# A minibinder for a Bro-N domain-containing protein

The target was a Bro-N domain-containing protein from Lysinibacillus odysseyi, possibly a single domain of it: MRHIFELKSIVHNLIILELTLKTLEYDKARLTGLKMAPVMEEWYEVKSKEVFSDIVKVKKDLSKDGCKIASSSNDGMFTEYAILVRGETHHYRYSNIALRNWCMEEMKRLLGMPYRTPEDMR

The starting design was a minibinder of 70 residues: MSQRERDEAEARRLLRRYLRERGLAAAVSAAEQEEIVDDLVDTMVTGMMDDRLPATPEGVREALAARRRR

The two are predicted to dock like this:
Amino acid sequence: MRHIFELKSIVHNLIILELTLKTLEYDKARLTGLKMAPVMEEWYEVKSKEVFSDIVKVKKDLSKDGCKIASSSNDGMFTEYAILVRGETHHYRYSNIALRNWCMEEMKRLLGMPYRTPEDMR
Amino acid sequence: MSQRERDEAEARRLLRRYLRERGLAAAVSAAEQEEIVDDLVDTMVTGMMDDRLPATPEGVREALAARRRR
Repeated sequence: MRHIFELKSIVHNLIILELTLKTLEYDKARLTGLKMAPVMEEWYEVKSKEVFSDIVKVKKDLSKDGCKIASSSNDGMFTEYAILVRGETHHYRYSNIALRNWCMEEMKRLLGMPYRTPEDMR
Repeated sequence: MSQRERDEAEARRLLRRYLRERGLAAAVSAAEQEEIVDDLVDTMVTGMMDDRLPATPEGVREALAARRRR
């Protein structure tokens, strides 16, 4: 059984993947009027499926330790996540600046662009 | 100005606002406030805040003490 400090990076990954999926869906809905919209729609669909598959895998891995994201709240500057681990609640708080930056790096990875990892950004 | 520099400037502004609005800026000198802001800006831009944001005057003074021990 993994402890919360061992799960922290996995929980971070899940948070960013879920935000990225929402971003992909949001942006896909805004492609109308673009000359290359059909190609871009295909790209968004492929990448959304990849991200969704990764989310499922990460959630399954976390469930082995009784770990899930129970809720989140956003006050405009910060988003706080309530993480359950075997019935015990832990709170992770991000600035919305940090969440945006991590989602940008994940989007770069999906686009095949150079991107930074958590270690690179520290 | 790079995106990183813009993010750091926004983070510093928000941290100063947070400290002021919570009444925490009065617990320390202006120089000490900037030490706290400097200590947190990187986490604001790239990390989890967890319990890093002080919520009380005592928490602000402890954050300074911990920084100075490093």

The site combined helices with a stretch of sheet. The binder's first helix lay against target M77 and I97, with its own D7 and E10 forming salt bridges to target R100. The end of its second helix made backbone hydrogen bonds to target S95, A98, N101 and W102. The following loop ran along the target strand from Y92 to Y94 and also reached target K8, H12 and F78.

All structures and binding outcomes here were computed, and none was measured. Each trial made swaps in the best design so far, called the parent.

1. Swapping M to F at position 44 and D to G at position 50 left computed binding about level, and the parent stayed. The new ring kept methionine's contacts with target F78 and S95 and added M77 and I97. That packing may have offset the losses, which included a backbone bond to target A98 and salt bridges to K8 and R100.

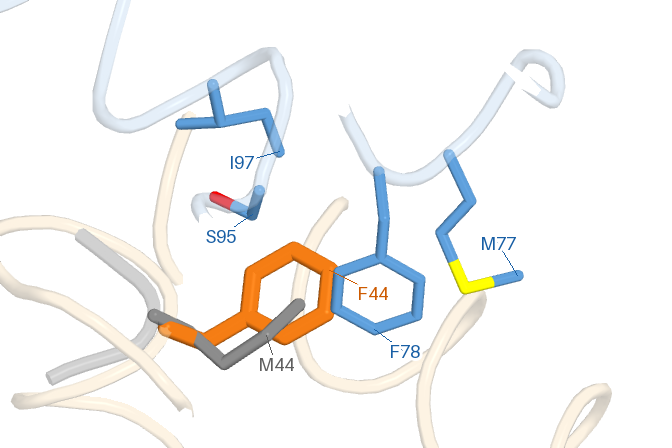
M to F at position 44, with the old side chain gray, the new one orange, and target M77, F78, S95 and I97 blue. These views use one predicted model apiece and draw its polar contacts as dashes; the text goes by what most predictions agree on, which may be fewer bonds.

2. With M to Q at position 48 and M to Y at position 49, the design ranked worse. It could not be placed reliably on the target. The methionines had covered target F78, Y92 and Y94, among others, and more polar replacements perhaps suited that aromatic surface less.

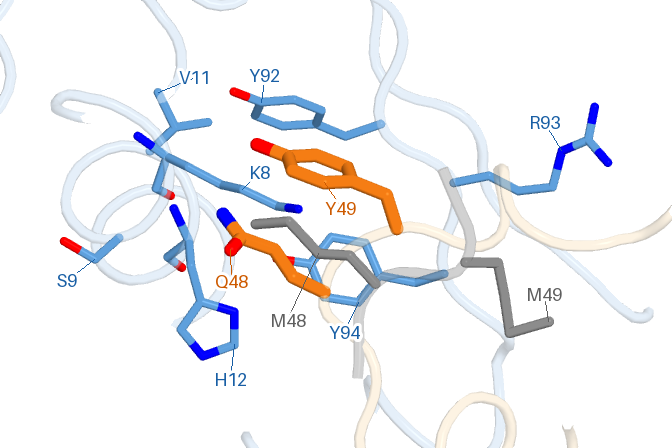
Both swaps, overlaid on the parent's pose near target K8, H12, Y92 and Y94.

3. The swaps T to F at position 46 and M to F at position 49 were expected to enhance affinity, and both were carried forward. Threonine had packed only against target M121, whereas binder F46 also covered target N101, W102, E105 and R116. Binder F49 retained contact with target F78 and R93. The wider coverage at 46 was a plausible cause, although neither swap was tested alone.

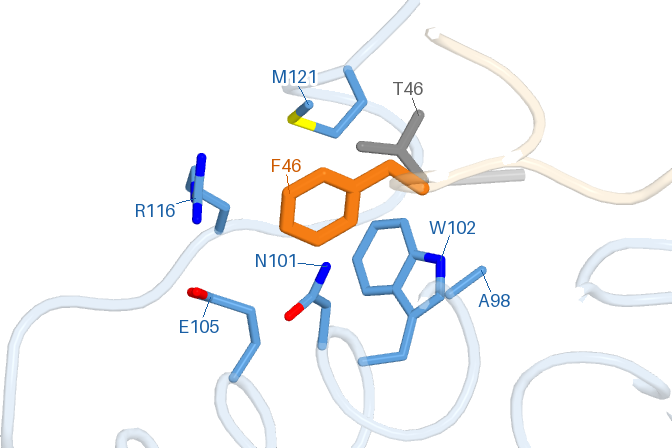
T to F at position 46, among target N101, W102, E105, R116 and M121.

4. This trial combined E to I at position 10, M to E at position 44, F to E at position 46 and F to D at position 49. Computed binding went down sharply, and no dependable pose emerged. Three hydrophobic contact residues had become carboxylates, which were probably costly to strip of water.

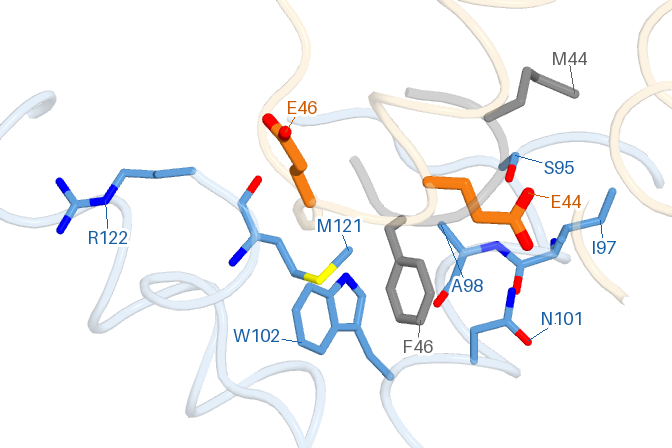
Swaps to E at positions 44 and 46, overlaid on the parent's pose near target I97, W102 and M121.

5. Changing V to L at position 28 and F to L at position 46 made little difference to the ranking, and neither swap was kept. Position 28 had no consistent target contact either way. Binder L46 still rested on target N101, W102 and M121, suggesting that an aliphatic group could do much of the ring's work.

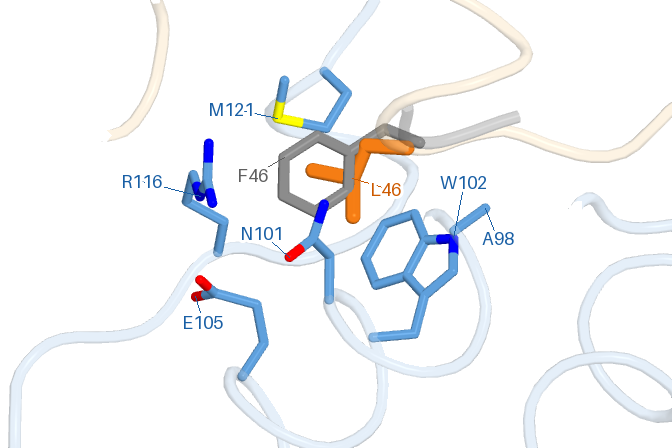
F to L at position 46, beside target N101, W102 and M121.

6. A variant with A to R at position 9, L to I at position 53 and A to K at position 55 scored above the parent and replaced it. Binder I53 stayed on target F78 and gained a backbone hydrogen bond to R93. Binder K55 lay against that arginine despite their like charges, while binder R9 made no lasting contact. Elsewhere, binder Y18, M48 and F49 gained contacts with target M77, P118 and K8, respectively, so the benefit may have come from a broader resettling.

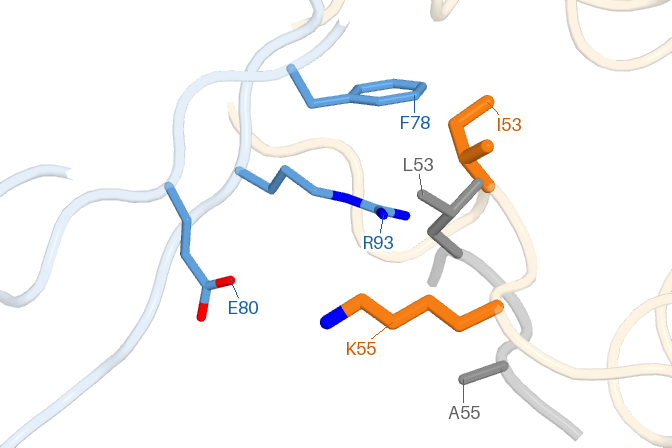
L to I at position 53 and A to K at position 55, with target F78, E80 and R93.

7. Together, E to Q at position 10, Y to V at position 18, M to Y at position 44 and F to D at position 49 ranked far worse. No trustworthy complex was found. Binder F49 had lain against target K8, Y92 and Y94, and binder Y18 against target M77 and F78. Removing both rings plausibly sacrificed too much packing.

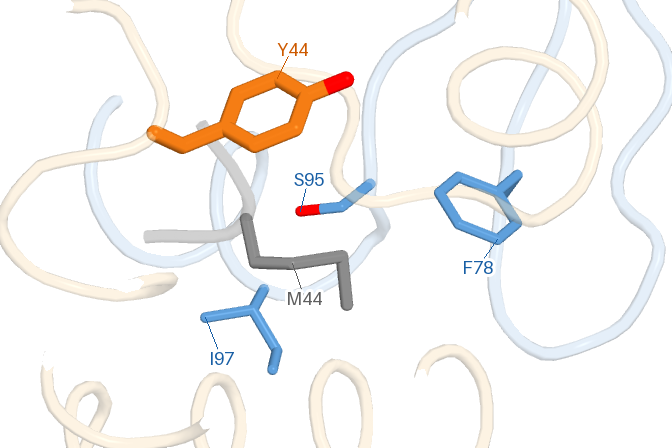
M to Y at position 44, overlaid on the parent's pose near target F78, S95 and I97.

8. Swapping G to W at position 47 and K to W at position 55 was expected to reduce affinity greatly. The binder's placement became uncertain. Its glycine had only grazed target Y94, A98 and W102, but tryptophan may have lacked room there or disfavored the turn out of the second helix.

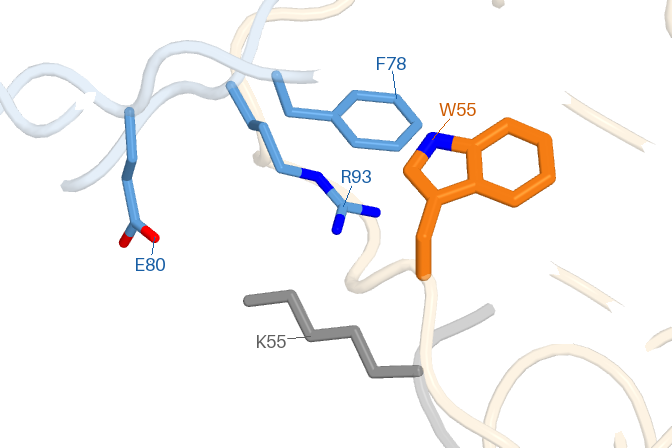
K to W at position 55, overlaid on the parent's pose near target F78, E80 and R93.

9. The swaps were R to W at position 17, V to M at position 45, F to N at position 46 and K to W at position 55. The variant scored far below the parent and had no well-defined pose. A small amide probably could not replace the ring against target W102 and M121, though the other swaps may have contributed.

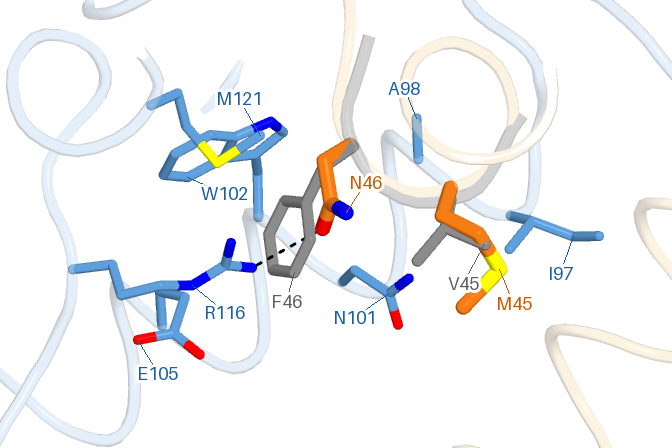
F to N at position 46 and V to M at position 45, with target N101, W102 and M121.

10. After M to H at position 44, F to Y at position 46 and F to V at position 49, computed binding fell steeply. Without a reliable pose, the cause remained open. Two packing residues had become more polar, and the third offered less surface to target Y92 and Y94.

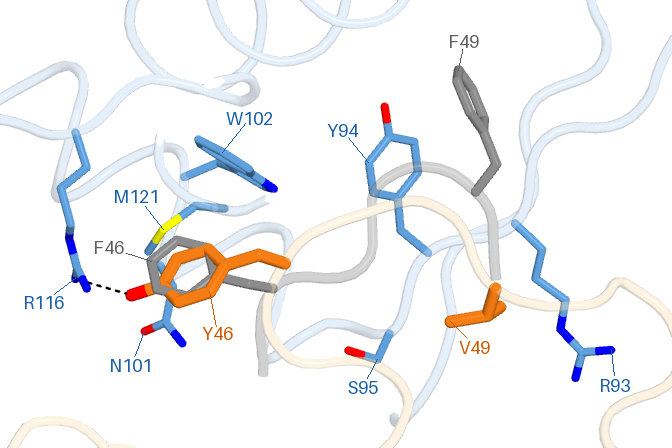
F to Y at position 46 and F to V at position 49, with target Y94, W102 and M121.

11. A design bearing M to H at position 44 and D to G at position 50 was predicted to bind much more weakly. It found no convincing placement. The same glycine had been tolerated alongside binder F44 in trial 1, albeit in an earlier parent. Suspicion therefore fell on histidine, a polar ring beside target F78.

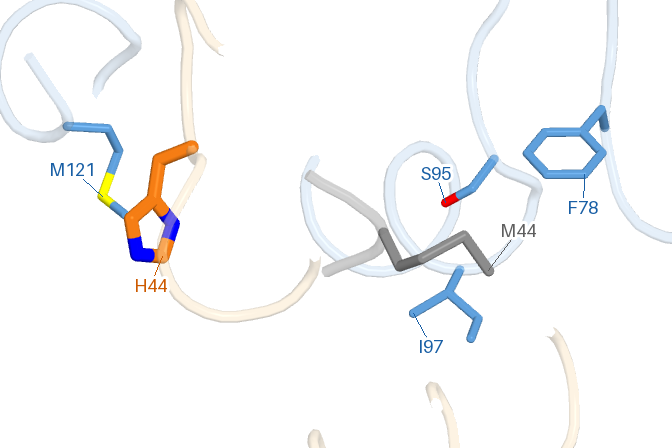
M to H at position 44, overlaid on the parent's pose near target F78, S95 and I97.

12. This trial made four swaps: D to N at position 7, T to S at position 43, F to Y at position 49 and D to R at position 50. Computed binding went down. Binder N7 had only a hydrogen bond to target R100, where aspartate had made a salt bridge and also bonded to N101. The binder loop lost packing on target Y94 and a backbone bond to R93. A new salt bridge from binder D51 to that arginine apparently did not compensate.

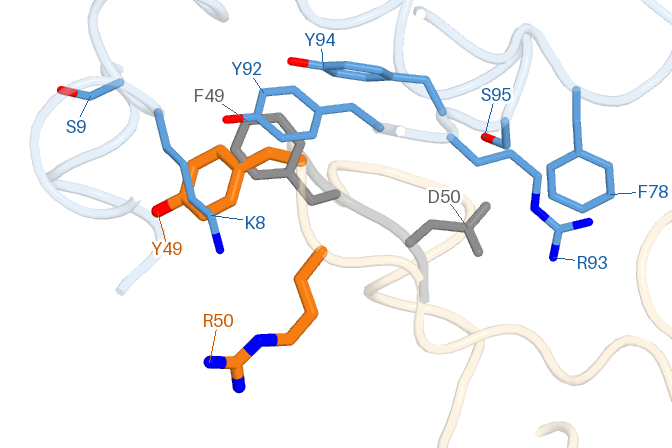
F to Y at position 49 and D to R at position 50, with target K8, Y92, R93 and Y94.

13. With F to Q at position 46, G to I at position 47, M to V at position 48 and I to W at position 53, the design ranked far worse. The binder moved to a different pose, its loop meeting target T23, Y26, D27, R30 and M107. Binder Q46 had no regular partner, consistent with the loss of a hydrophobic anchor.

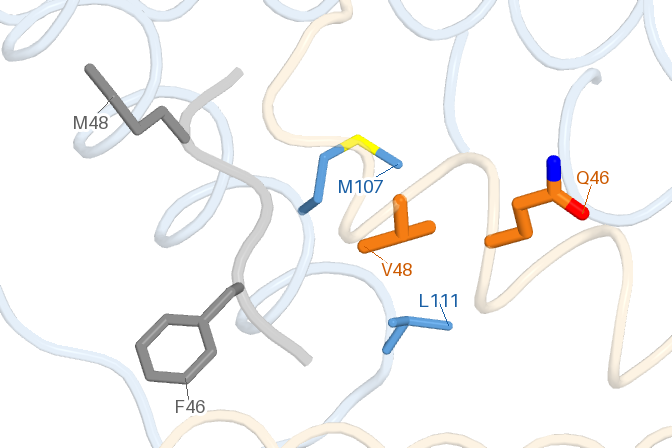
F to Q at position 46 and M to V at position 48, with the parent overlaid on the variant's pose near target M107 and L111.

14. Combining F to W at position 46, D to I at position 50 and I to E at position 53 lowered computed binding greatly. Tryptophan preserved the phenylalanine's contacts, so the loop swaps seemed likelier causes. Binder I50 lost the backbone pairing with target R93. Binder E53 formed a salt bridge to that arginine but gave up its backbone bond and the packing on target F78.

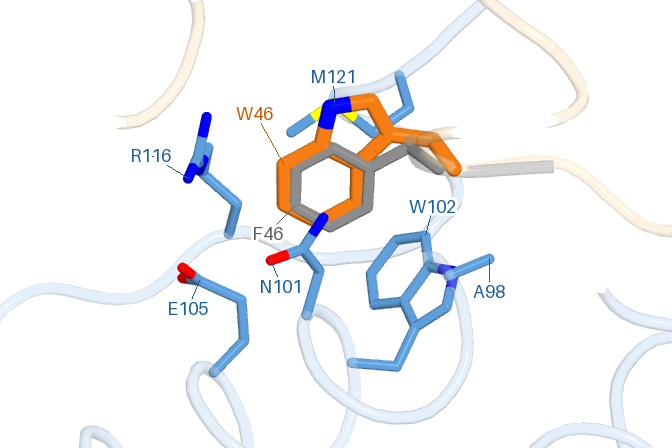
F to W at position 46, among target N101, W102, R116 and M121.

15. The variant with D to S at position 7, L to I at position 14, F to W at position 46 and F to E at position 49 scored below the parent. Positions 14 and 46 kept their partners, but serine merely brushed target R100 and N101. Binder E49 gained a salt bridge to target K8 and lost target Y94. Either loss could have outweighed the new ion pair.

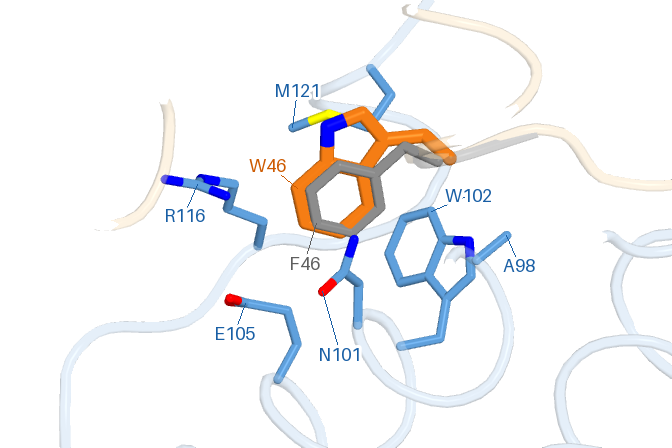
F to W at position 46, beside target A98, W102, E105 and M121.

16. Swapping M to F at position 44, F to L at position 46 and K to Y at position 55 was expected to reduce affinity severely. There was no credible pose to explain why. The first two swaps had appeared in separate neutral trials, so either their combination or the tyrosine near target R93 may have been responsible.

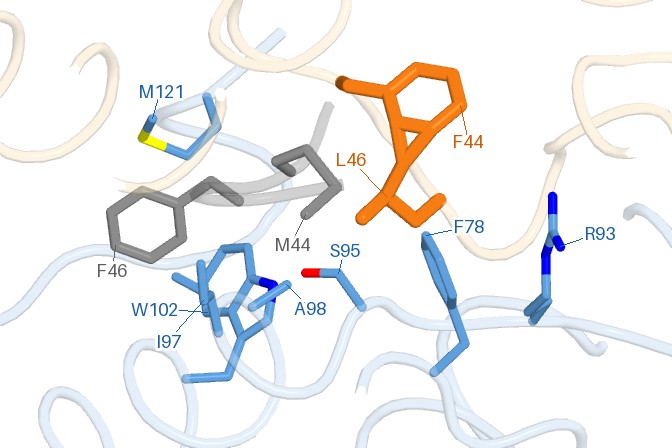
M to F at position 44 and F to L at position 46, overlaid on the parent's pose near target F78, I97 and W102.

17. The pair M to R at position 44 and K to L at position 55 ranked far worse. The complex was left unresolved. Arginine introduced a charge where methionine had nestled against target F78 and S95, probably an unfavorable place to bury one.

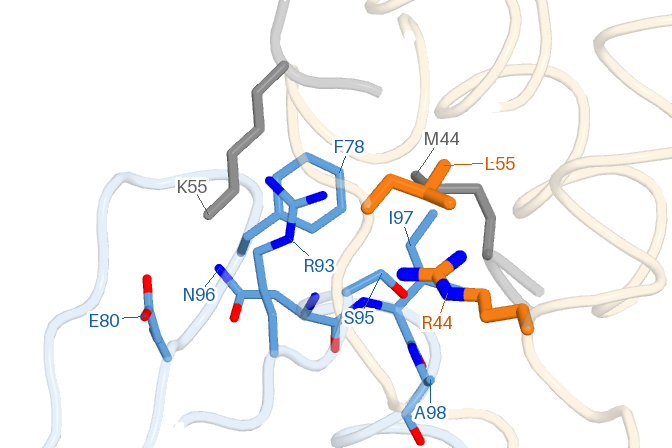
Both swaps, overlaid on the parent's pose near target F78, R93, S95 and I97.

18. This trial joined M to H at position 44, M to V at position 48, F to M at position 49 and D to G at position 50. Computed binding dropped far below the parent's, with no secure placement. The variant repeated both swaps of trial 11, which may have sufficed, so it revealed little about the other two.

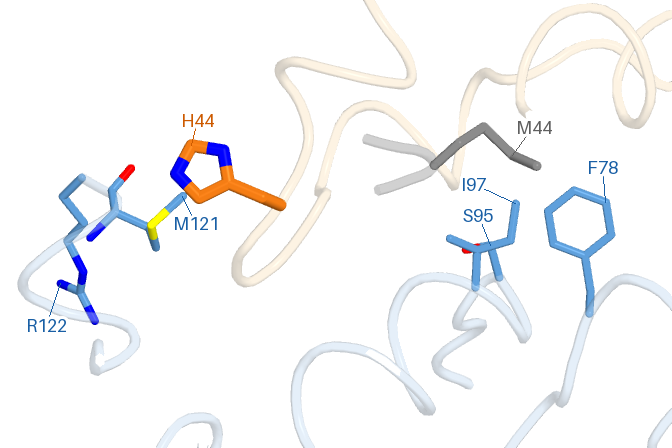
M to H at position 44, overlaid on the parent's pose near target F78, S95, I97 and M121.

19. With E to L at position 10, R to I at position 17, M to V at position 48 and D to E at position 50, the design was predicted to bind more tightly, and all four swaps were kept. Binder L10 stayed on target I97 without the salt bridge to R100, and binder I17 packed against target M77, which arginine had only skimmed. Binder V48 retained target H12, W102 and P118. The longer binder E50 kept its backbone bond to target R93 and added packing and a salt bridge. The gains at 17 and 50 were plausible contributors, but neither was isolated.

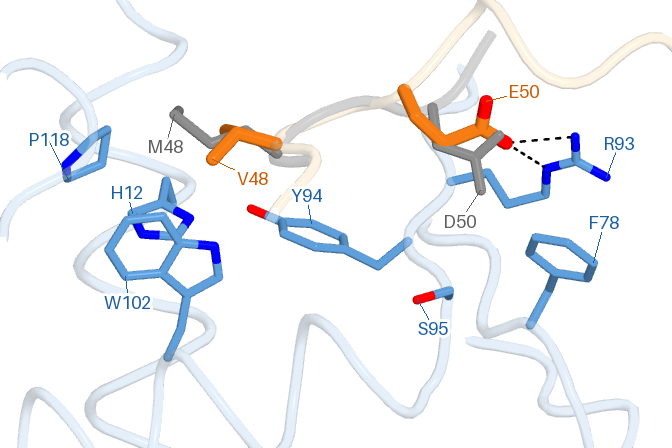
M to V at position 48 and D to E at position 50, with target H12, R93, W102 and P118.

The best design carried the swaps of trials 3, 6 and 19. It ranked far better than the start, and its interface was predicted with moderate confidence.

Its sequence was: MSQRERDERLARRLLRIYLRERGLAAAVSAAEQEEIVDDLVDTMVFGVFEDRIPKTPEGVREALAARRRR

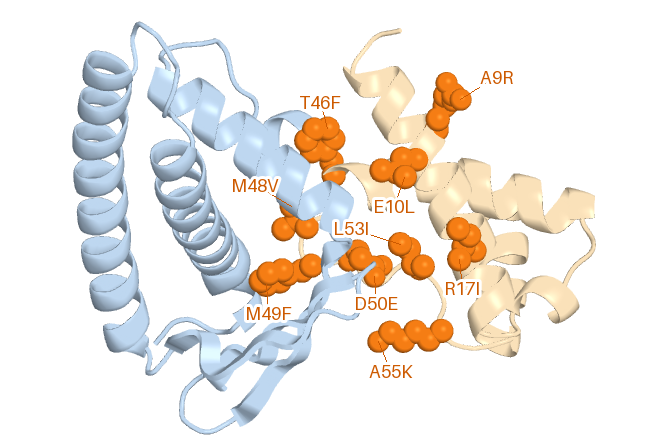
The whole final complex, with the target pale blue, the binder pale orange and side chains that differ from the start as orange spheres.

Because swaps always came in groups, preferences at single positions remained inferences. The predictions favored a hydrophobic center on the binder: methionine at 44 against target F78 and I97, phenylalanine at 46 against target W102 and M121, and phenylalanine at 49 against target V11, I15, Y92 and Y94. Phenylalanine at 44 and leucine at 46 were each tolerated in one setting. In the loop, they favored retaining glycine at 47, with valine or methionine at 48, an acid at 50 pairing with target R93, and isoleucine at 53 on target F78. Along the first helix, they favored aspartate at 7 for target R100 and N101, and hydrophobic groups at 10, 14, 17 and 18 over target I97 and M77.

The predictions disfavored combinations that put polar or charged groups at binder positions 44 or 46, acids or tyrosine at 49, bulk at 47, or large hydrophobic groups at 55. They also disfavored designs that gained a salt bridge at the expense of packing or backbone hydrogen bonds.